# Fitting a minibinder to a helix-turn-helix protein

Covering a nonpolar surface is difficult when charged groups lie in and around it, because shutting out water favors hydrocarbon side chains but penalizes any charge left without a partner. This was the problem posed by a helix-turn-helix type 11 domain-containing protein from Thermoproteota, whose largely helical site mixed leucines, valines and alanines with arginines and acidic residues.

Target sequence, possibly one domain of the protein: MLNEKDTHKVDIEERLERLEILLEKVLERISRLERILALNNDETARIASQLVVALALPAIEALEAARRVVAVTSSLEDPVSRSIVEVLADCEPLSISEITRRLRKLRGHASRTTVRKRLQILEKRGIVANIGTTARPLYTLTICIREDGEQNYE

Starting binder, 94 residues with two main helices: MSRRERRERRRREVLDEFFSEVRSLGRRIRRKNREAARRRGEVAELFRDGDDDEEDLGRPVDELFEALEELADLILELLSVGEDTFEILRSLRR

A model of the two together, with the target as the first chain:
Amino acid sequence: MLNEKDTHKVDIEERLERLEILLEKVLERISRLERILALNNDETARIASQLVVALALPAIEALEAARRVVAVTSSLEDPVSRSIVEVLADCEPLSISEITRRLRKLRGHASRTTVRKRLQILEKRGIVANIGTTARPLYTLTICIREDGEQNYE
Amino acid sequence: MSRRERRERRRREVLDEFFSEVRSLGRRIRRKNREAARRRGEVAELFRDGDDDEEDLGRPVDELFEALEELADLILELLSVGEDTFEILRSLRR
């Protein structure tokens, strides 16, 4: 039998591991190129290397945001919760009001009350965290905090 | 032709090749990045509708991963071009 029902499914954990290995290689190669740049006084080689880095960094950031969304939303069934993760994917901490505004752009409609309730659920599940105060909450994904402790490149 | 003139000609040839390769890779990276953004939006759109109980969510997610992996490979190729060009230019300074 060429394909079993289980082998047809996407193995998200395996694909995430492979993507994480690729990202680690990309970050290592950028670091190597930056070290070469620091040791070289050749103006032309310096400009060439800066061009390479300038093209790579926005694409790496897009890869990282997509990885975070897939990693976090793979266990979420609620569409509003998945959209909140999308809004937080770039690791910019946001207030409830800012999240609600961005959800309106993404989904066409959102209420602050619904967003607050969903954030409380996601916080209990360990998916988001309040890194602000009780009076002025700022939410980010827990995976963003973990990555920051592991030397977030940006 | 002098040694200095030959070296400068070779440096110019190396740089011409570099910019040609970077231009090509830069266009491919931007195209793949737009594809990845579309596929991410397609995955998000499936969750918005909620009416399709039998929809195969595995295929759109698999296609997104394929685009992300290809984007990563293009970035690695770009960095390789940069590293290789640097090594050649460094050897030509002597």

All structures and outcomes here came from computation, and none was measured experimentally. Each mutant was made from, and compared with, the best design up to that point, called the reference. Substitutions always refer to the binder.

## 1. N33R

Binder N33, in helix 1, only grazed target A62. For predicted binding to the target, N33R was beneficial. The arginine lay against target P58 and A59, so its long hydrocarbon stem probably covered surface that asparagine could not reach. This mutant became the reference.

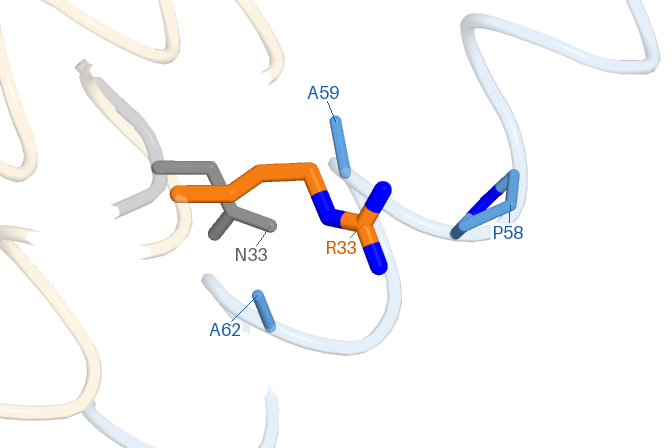
N33R near target P58, A59 and A62, with the old side chain gray, the new one orange and target residues blue. Here and below, any dashes link polar atoms that lie close in one sampled model; only those that persist from model to model count as bonds in the text.

## 2. F65Q

Binder F65, in helix 2, rested on target R15, L16, L19 and V70. With F65Q, the predicted affinity fell sharply. Glutamine formed a hydrogen bond to the backbone of target R15 but lost L16 and V70. A polar amide was probably a poor replacement for a large ring in this mostly nonpolar patch.

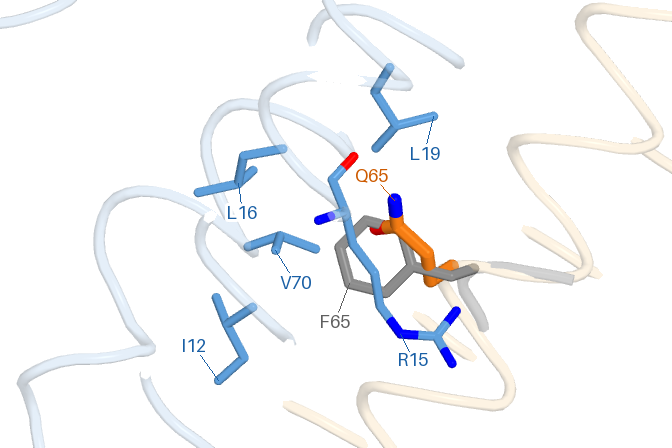
F65Q with target I12, R15, L16, L19 and V70.

## 3. R30G and R48A

In helix 1, binder R30 had no lasting target contact, and R48 merely brushed target R82. The verdict on R30G with R48A was likely no change in binding. Neither new residue engaged the target, suggesting that these arginines had contributed little. The reference was retained.

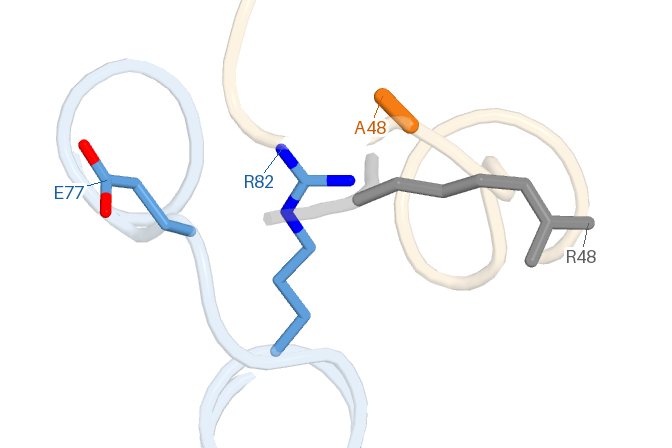
R48A with target E77 and R82.

## 4. S80A

Binder S80, in helix 2, made only marginal contact with target R29. Relative to the reference, S80A seemed to leave predicted complex formation unaffected. Alanine was just as marginal, so the serine hydroxyl apparently added little. The substitution was not kept.

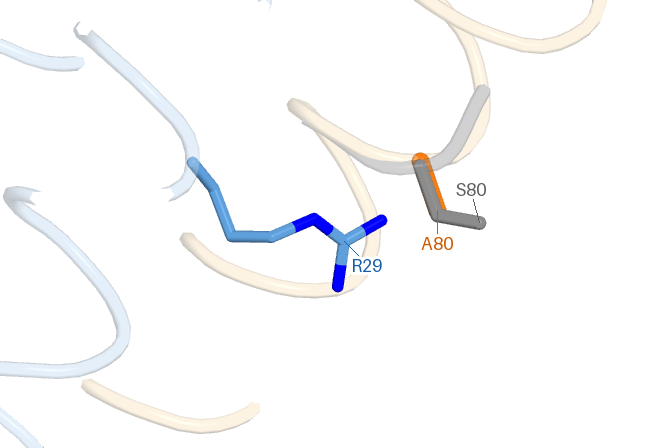
S80A beside target R29.

## 5. R40N

Binder R40, in helix 1, lay across target A65, A66 and V69 and formed a salt bridge with target E86. In the model, R40N was harmful to binding. Asparagine kept A66 and V69 but lost A65 and the salt bridge. Arginine probably suited this spot because it offered both a stem for packing and a positive tip.

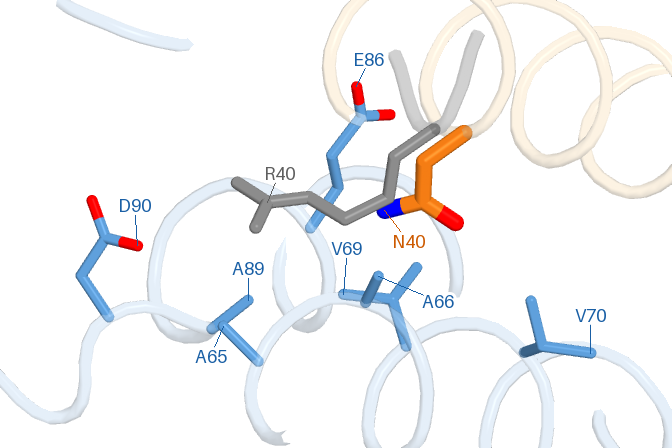
R40N with target A65, A66, V69, V70, E86, A89 and D90.

## 6. R40H and L57V

R40H replaced the same arginine, while L57V changed a helix 2 leucine at the fringe of target H8. The computed affinity dropped steeply. Histidine packed only against target V69, with no salt bridge, and valine remained peripheral. Binder D62 also came near the like-charged target D11. Losing arginine was a plausible cause, given R40N, but L57V was not tested alone.

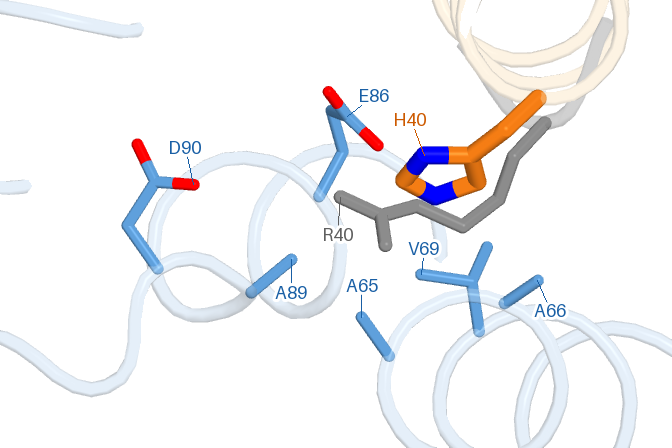
R40H with target A65, A66, V69, E86, A89 and D90.

## 7. E45Q and D49N

In helix 1, binder E45 skimmed target L106, and D49 skimmed target P79 and R82. For E45Q with D49N, the forecast was weaker binding. Neither amide held a steady contact. Removing negative charge near target R82 may have mattered, but such faint contacts did not explain the result.

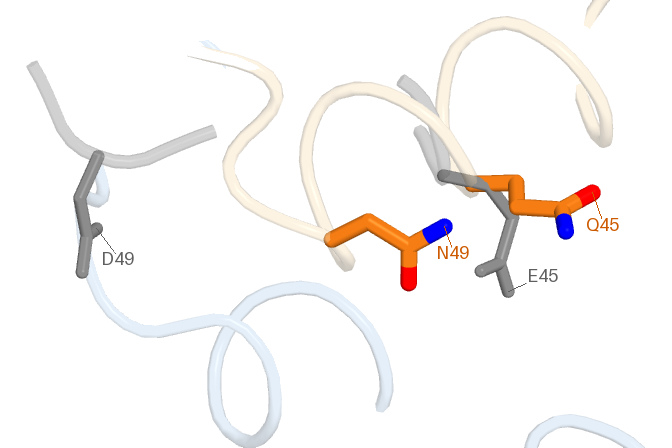
D49N and E45Q, with the old binder laid onto the new pose and no target residue close enough to be drawn.

## 8. E55A and G58N

In helix 2, binder E55 made no consistent target contact, and G58 only grazed target H8. Together, E55A and G58N were predicted to favor complex formation, and both entered the reference.

The new side chains themselves made little or no contact. Elsewhere, binder R40 gained a salt bridge with target D90, and the backbones of binder V43 and A44 replaced that of F47 in hydrogen bonding to target R82. The benefit may have been indirect and could not be assigned to either substitution.

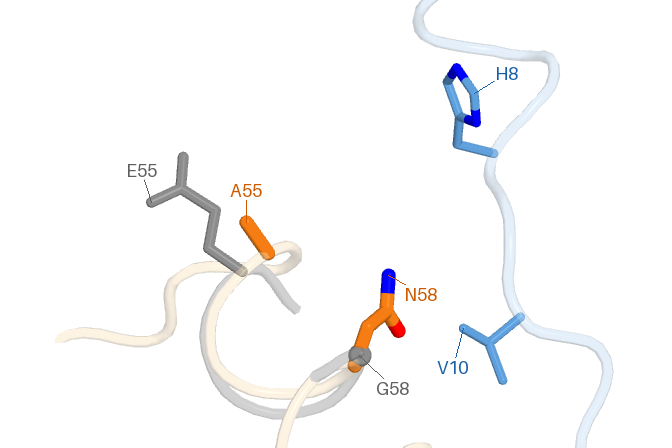
G58N and E55A with target H8 and V10.

## 9. R33N, R48S, F65L and F86V

Binder R33 lay on target P58 and A59, while R48 had no steady partner. Binder F65 covered target R15, L16, L19 and V70, and F86, in helix 2, covered target I36, L37 and A45. The set of R33N, R48S, F65L and F86V was detrimental to predicted binding.

N33 and V86 made only slight contact, and S48 none that lasted. L65 reached target I12 but gave up L19 and V70. Reversing the earlier gain at 33 and shrinking residue 65 were both plausible causes, though the mutant did not separate them.

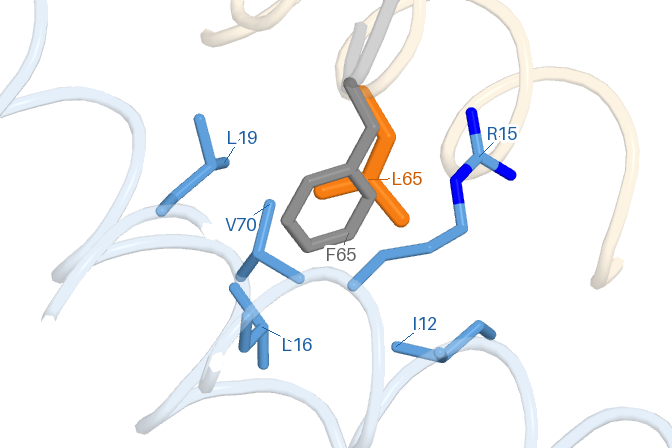
F65L with target I12, R15, L16, L19 and V70.

## 10. I29Y, D62N, L78M and E83D

Binder I29, in helix 1, brushed target L55 and A59. In helix 2, D62 formed a salt bridge with target R15, L78 sat on target V52, L55 and A56, and E83 paired with target R29 and R32. With I29Y, D62N, L78M and E83D, the expected affinity fell greatly.

No reliable complex was modelled, so new contacts could not be read. Neutralizing one acid, shortening another and reshaping nonpolar side chains could each have contributed.

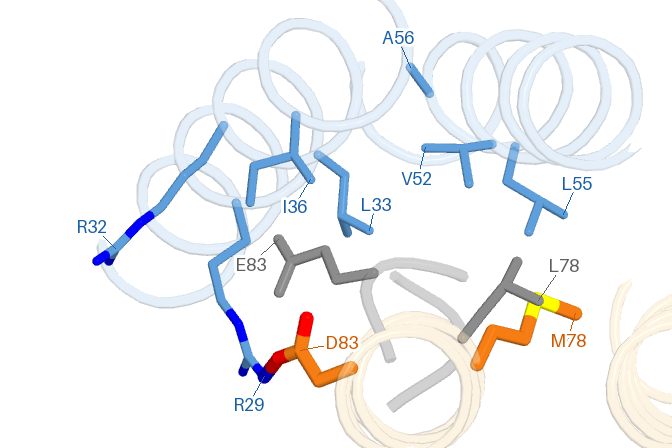
L78M and E83D with target R29, R32, L33, I36, V52, L55 and A56.

## 11. F47M

Binder F47, in helix 1, lightly touched target E77 and P79. In short, F47M likely meant worse binding. Methionine packed against target R82 and hydrogen-bonded to it through the backbone, but the bonds from binder V43 and A44 to that arginine disappeared. The new contact apparently did not repay the arrangement it displaced.

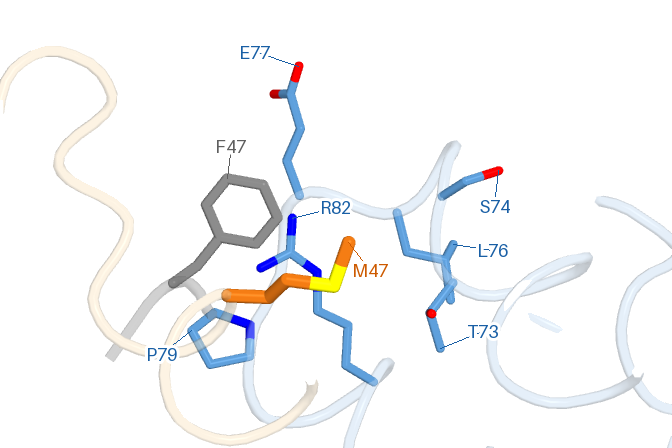
F47M with target T73, S74, L76, E77, P79 and R82.

## 12. L15F and F86A

Binder L15, in helix 1, rested on target T44, and F86 on target I36, L37 and A45. L15F with F86A appeared to leave computed complex formation about unchanged, and neither was kept. F15 still met T44, A86 made only glancing contacts, and binder L89 settled onto target A45. The ring at 86 seemed dispensable, although compensation by F15 was possible.

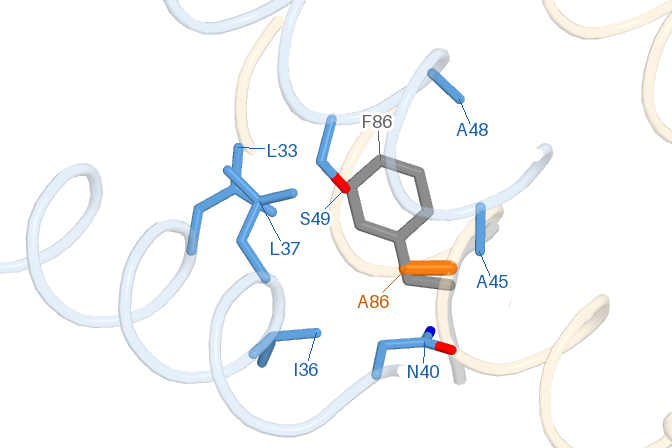
F86A with target L33, I36, L37, N40, A45, A48 and S49.

## 13. N58Q

Binder N58 lay just within reach of target H8. For modelled binding, N58Q was unfavorable. The longer glutamine packed against H8, while the backbone hydrogen bond from binder V43 to target R82 was lost. The extra length may have shifted the binder, since the local contact alone did not explain the decline.

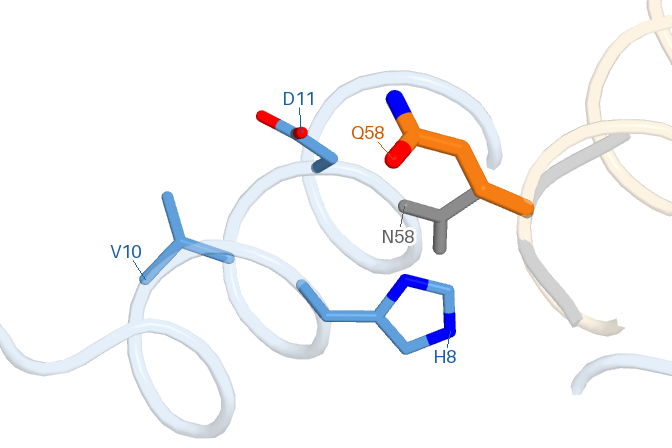
N58Q with target H8, V10 and D11.

## 14. L68K

Binder L68, in helix 2, nestled against target L19, L63 and A66. With L68K, the predicted affinity plunged. Lysine kept those neighbors and hydrogen-bonded to the backbone of target A62, but binder R40 lost its packing on target A65, A66 and V69. Placing a charge in this nonpolar patch probably cost more than the hydrogen bond returned.

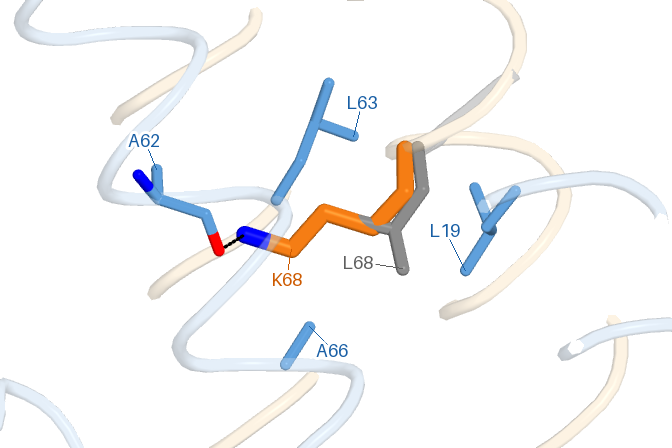
L68K with target L19, A62, L63 and A66.

## 15. L76F, S80D, F86V and R90I

Along helix 2, binder L76 lay on target K25 and V26, and F86 on target I36, L37 and A45. Binder S80 and R90 only brushed target R29 and N40, respectively. The outlook for L76F, S80D, F86V and R90I was likely better binding, and all were carried forward.

F76 extended its reach to target L22, D80 formed a salt bridge with target R29, V86 met target L33 and A45, and I90 packed against target N40. Binder E87 also paired with target R32, although binder E69 and A72 lost target L22. Added charge pairing and reshaped packing probably outweighed the losses, but no substitution could be credited alone.

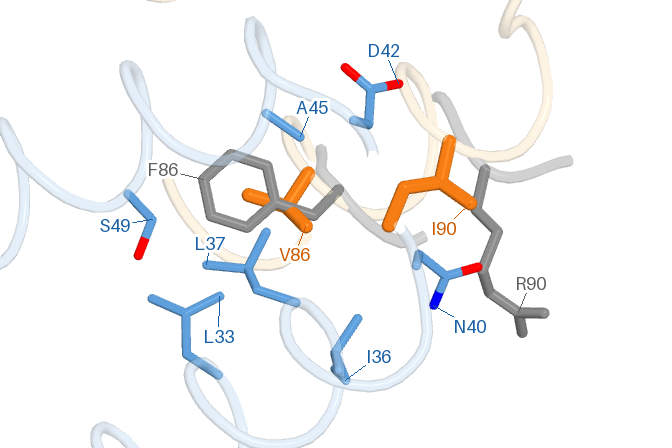
F86V and R90I with target L33, I36, L37, N40, D42, A45 and S49.

## 16. L68I and I75L

In helix 2, binder L68 now contacted target L63 and A66, and I75 contacted target V26 and A59. Relative to the reference, L68I with I75L seemed neutral for predicted complex formation. Both kept their partners, with I68 adding target L19 and L75 adding target A56. These patches apparently accepted either isomer, provided the side chain stayed nonpolar. The reference stood.

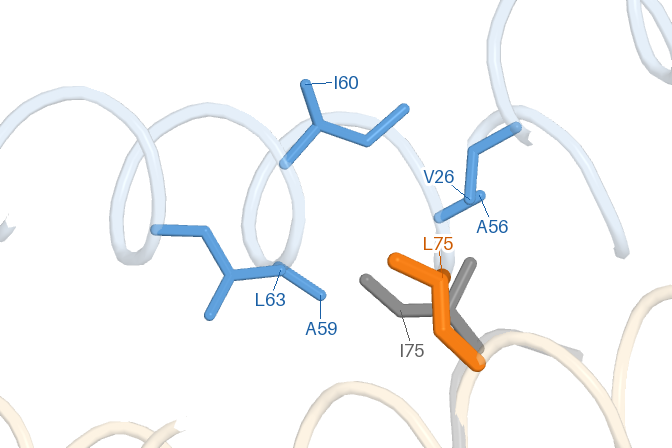
I75L with target V26, A56, A59, I60 and L63.

## 17. L79R and E83I

In helix 2, binder L79 leaned on target R29, and E83 formed salt bridges with target R29 and R32. L79R with E83I was severely harmful to predicted binding. The model gave no trustworthy pose. Adding a positive charge beside these arginines while removing their acidic partner probably created repulsion, though the two effects were not separated.

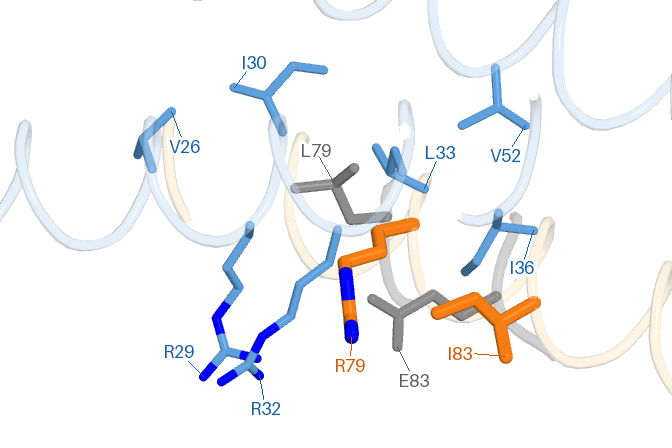
L79R and E83I with target V26, R29, I30, R32, L33, I36 and V52.

## 18. N58Q

In the current reference, binder N58 formed a hydrogen bond with target H8. With N58Q in this background, the computed affinity fell. Glutamine traded that bond for packing against H8, and binder V43 again lost its backbone bond to target R82. The repeated result suggested that the shorter amide fitted better.

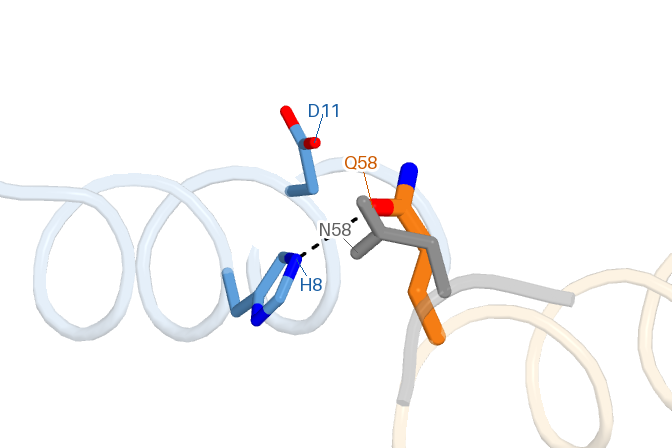
N58Q with target H8 and D11.

## What the target wants from a binder

The best design was mutant 15, which carried N33R, E55A, G58N, L76F, S80D, F86V and R90I. Its interface was modelled with confidence, and its predicted binding was far better than that of the starting binder.

Final sequence: MSRRERRERRRREVLDEFFSEVRSLGRRIRRKRREAARRRGEVAELFRDGDDDEADLNRPVDELFEALEELADLIFELLDVGEDTVEILISLRR

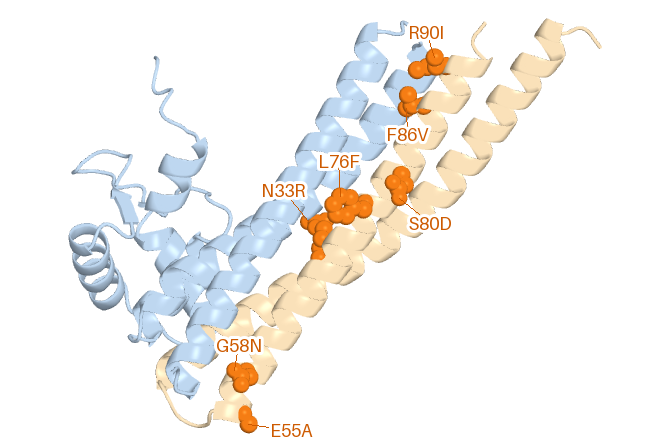
The final complex, with the target pale blue, the binder pale orange and side chains that differ from the start as orange spheres.

The predictions favored a nonpolar core, with phenylalanine at binder position 65 against target L16 and V70, and leucine or isoleucine at 68 and 75 against target L63, A66, V26 and A59. Binder F18, F19, V22, F76 and L78 extended this surface, though their separate contributions were untested. Position 86 did not appear to need a ring.

Around the core, the predictions favored arginine at binder 33, covering target P58 and A59, and at 40, reaching target E86. They preferred asparagine to glutamine at 58 and phenylalanine to methionine at 47. The best design also met target R15, R29 and R32 with binder acids at 62, 80, 83 and 87, although no single substitution isolated their value.

The predictions argued against polar or charged side chains at 65 and 68, shorter replacements for R40, neutralizing E45 and D49 together, and making the surface facing target R29 and R32 more positive. They did not reward new contacts that came at the expense of existing packing or charge pairing.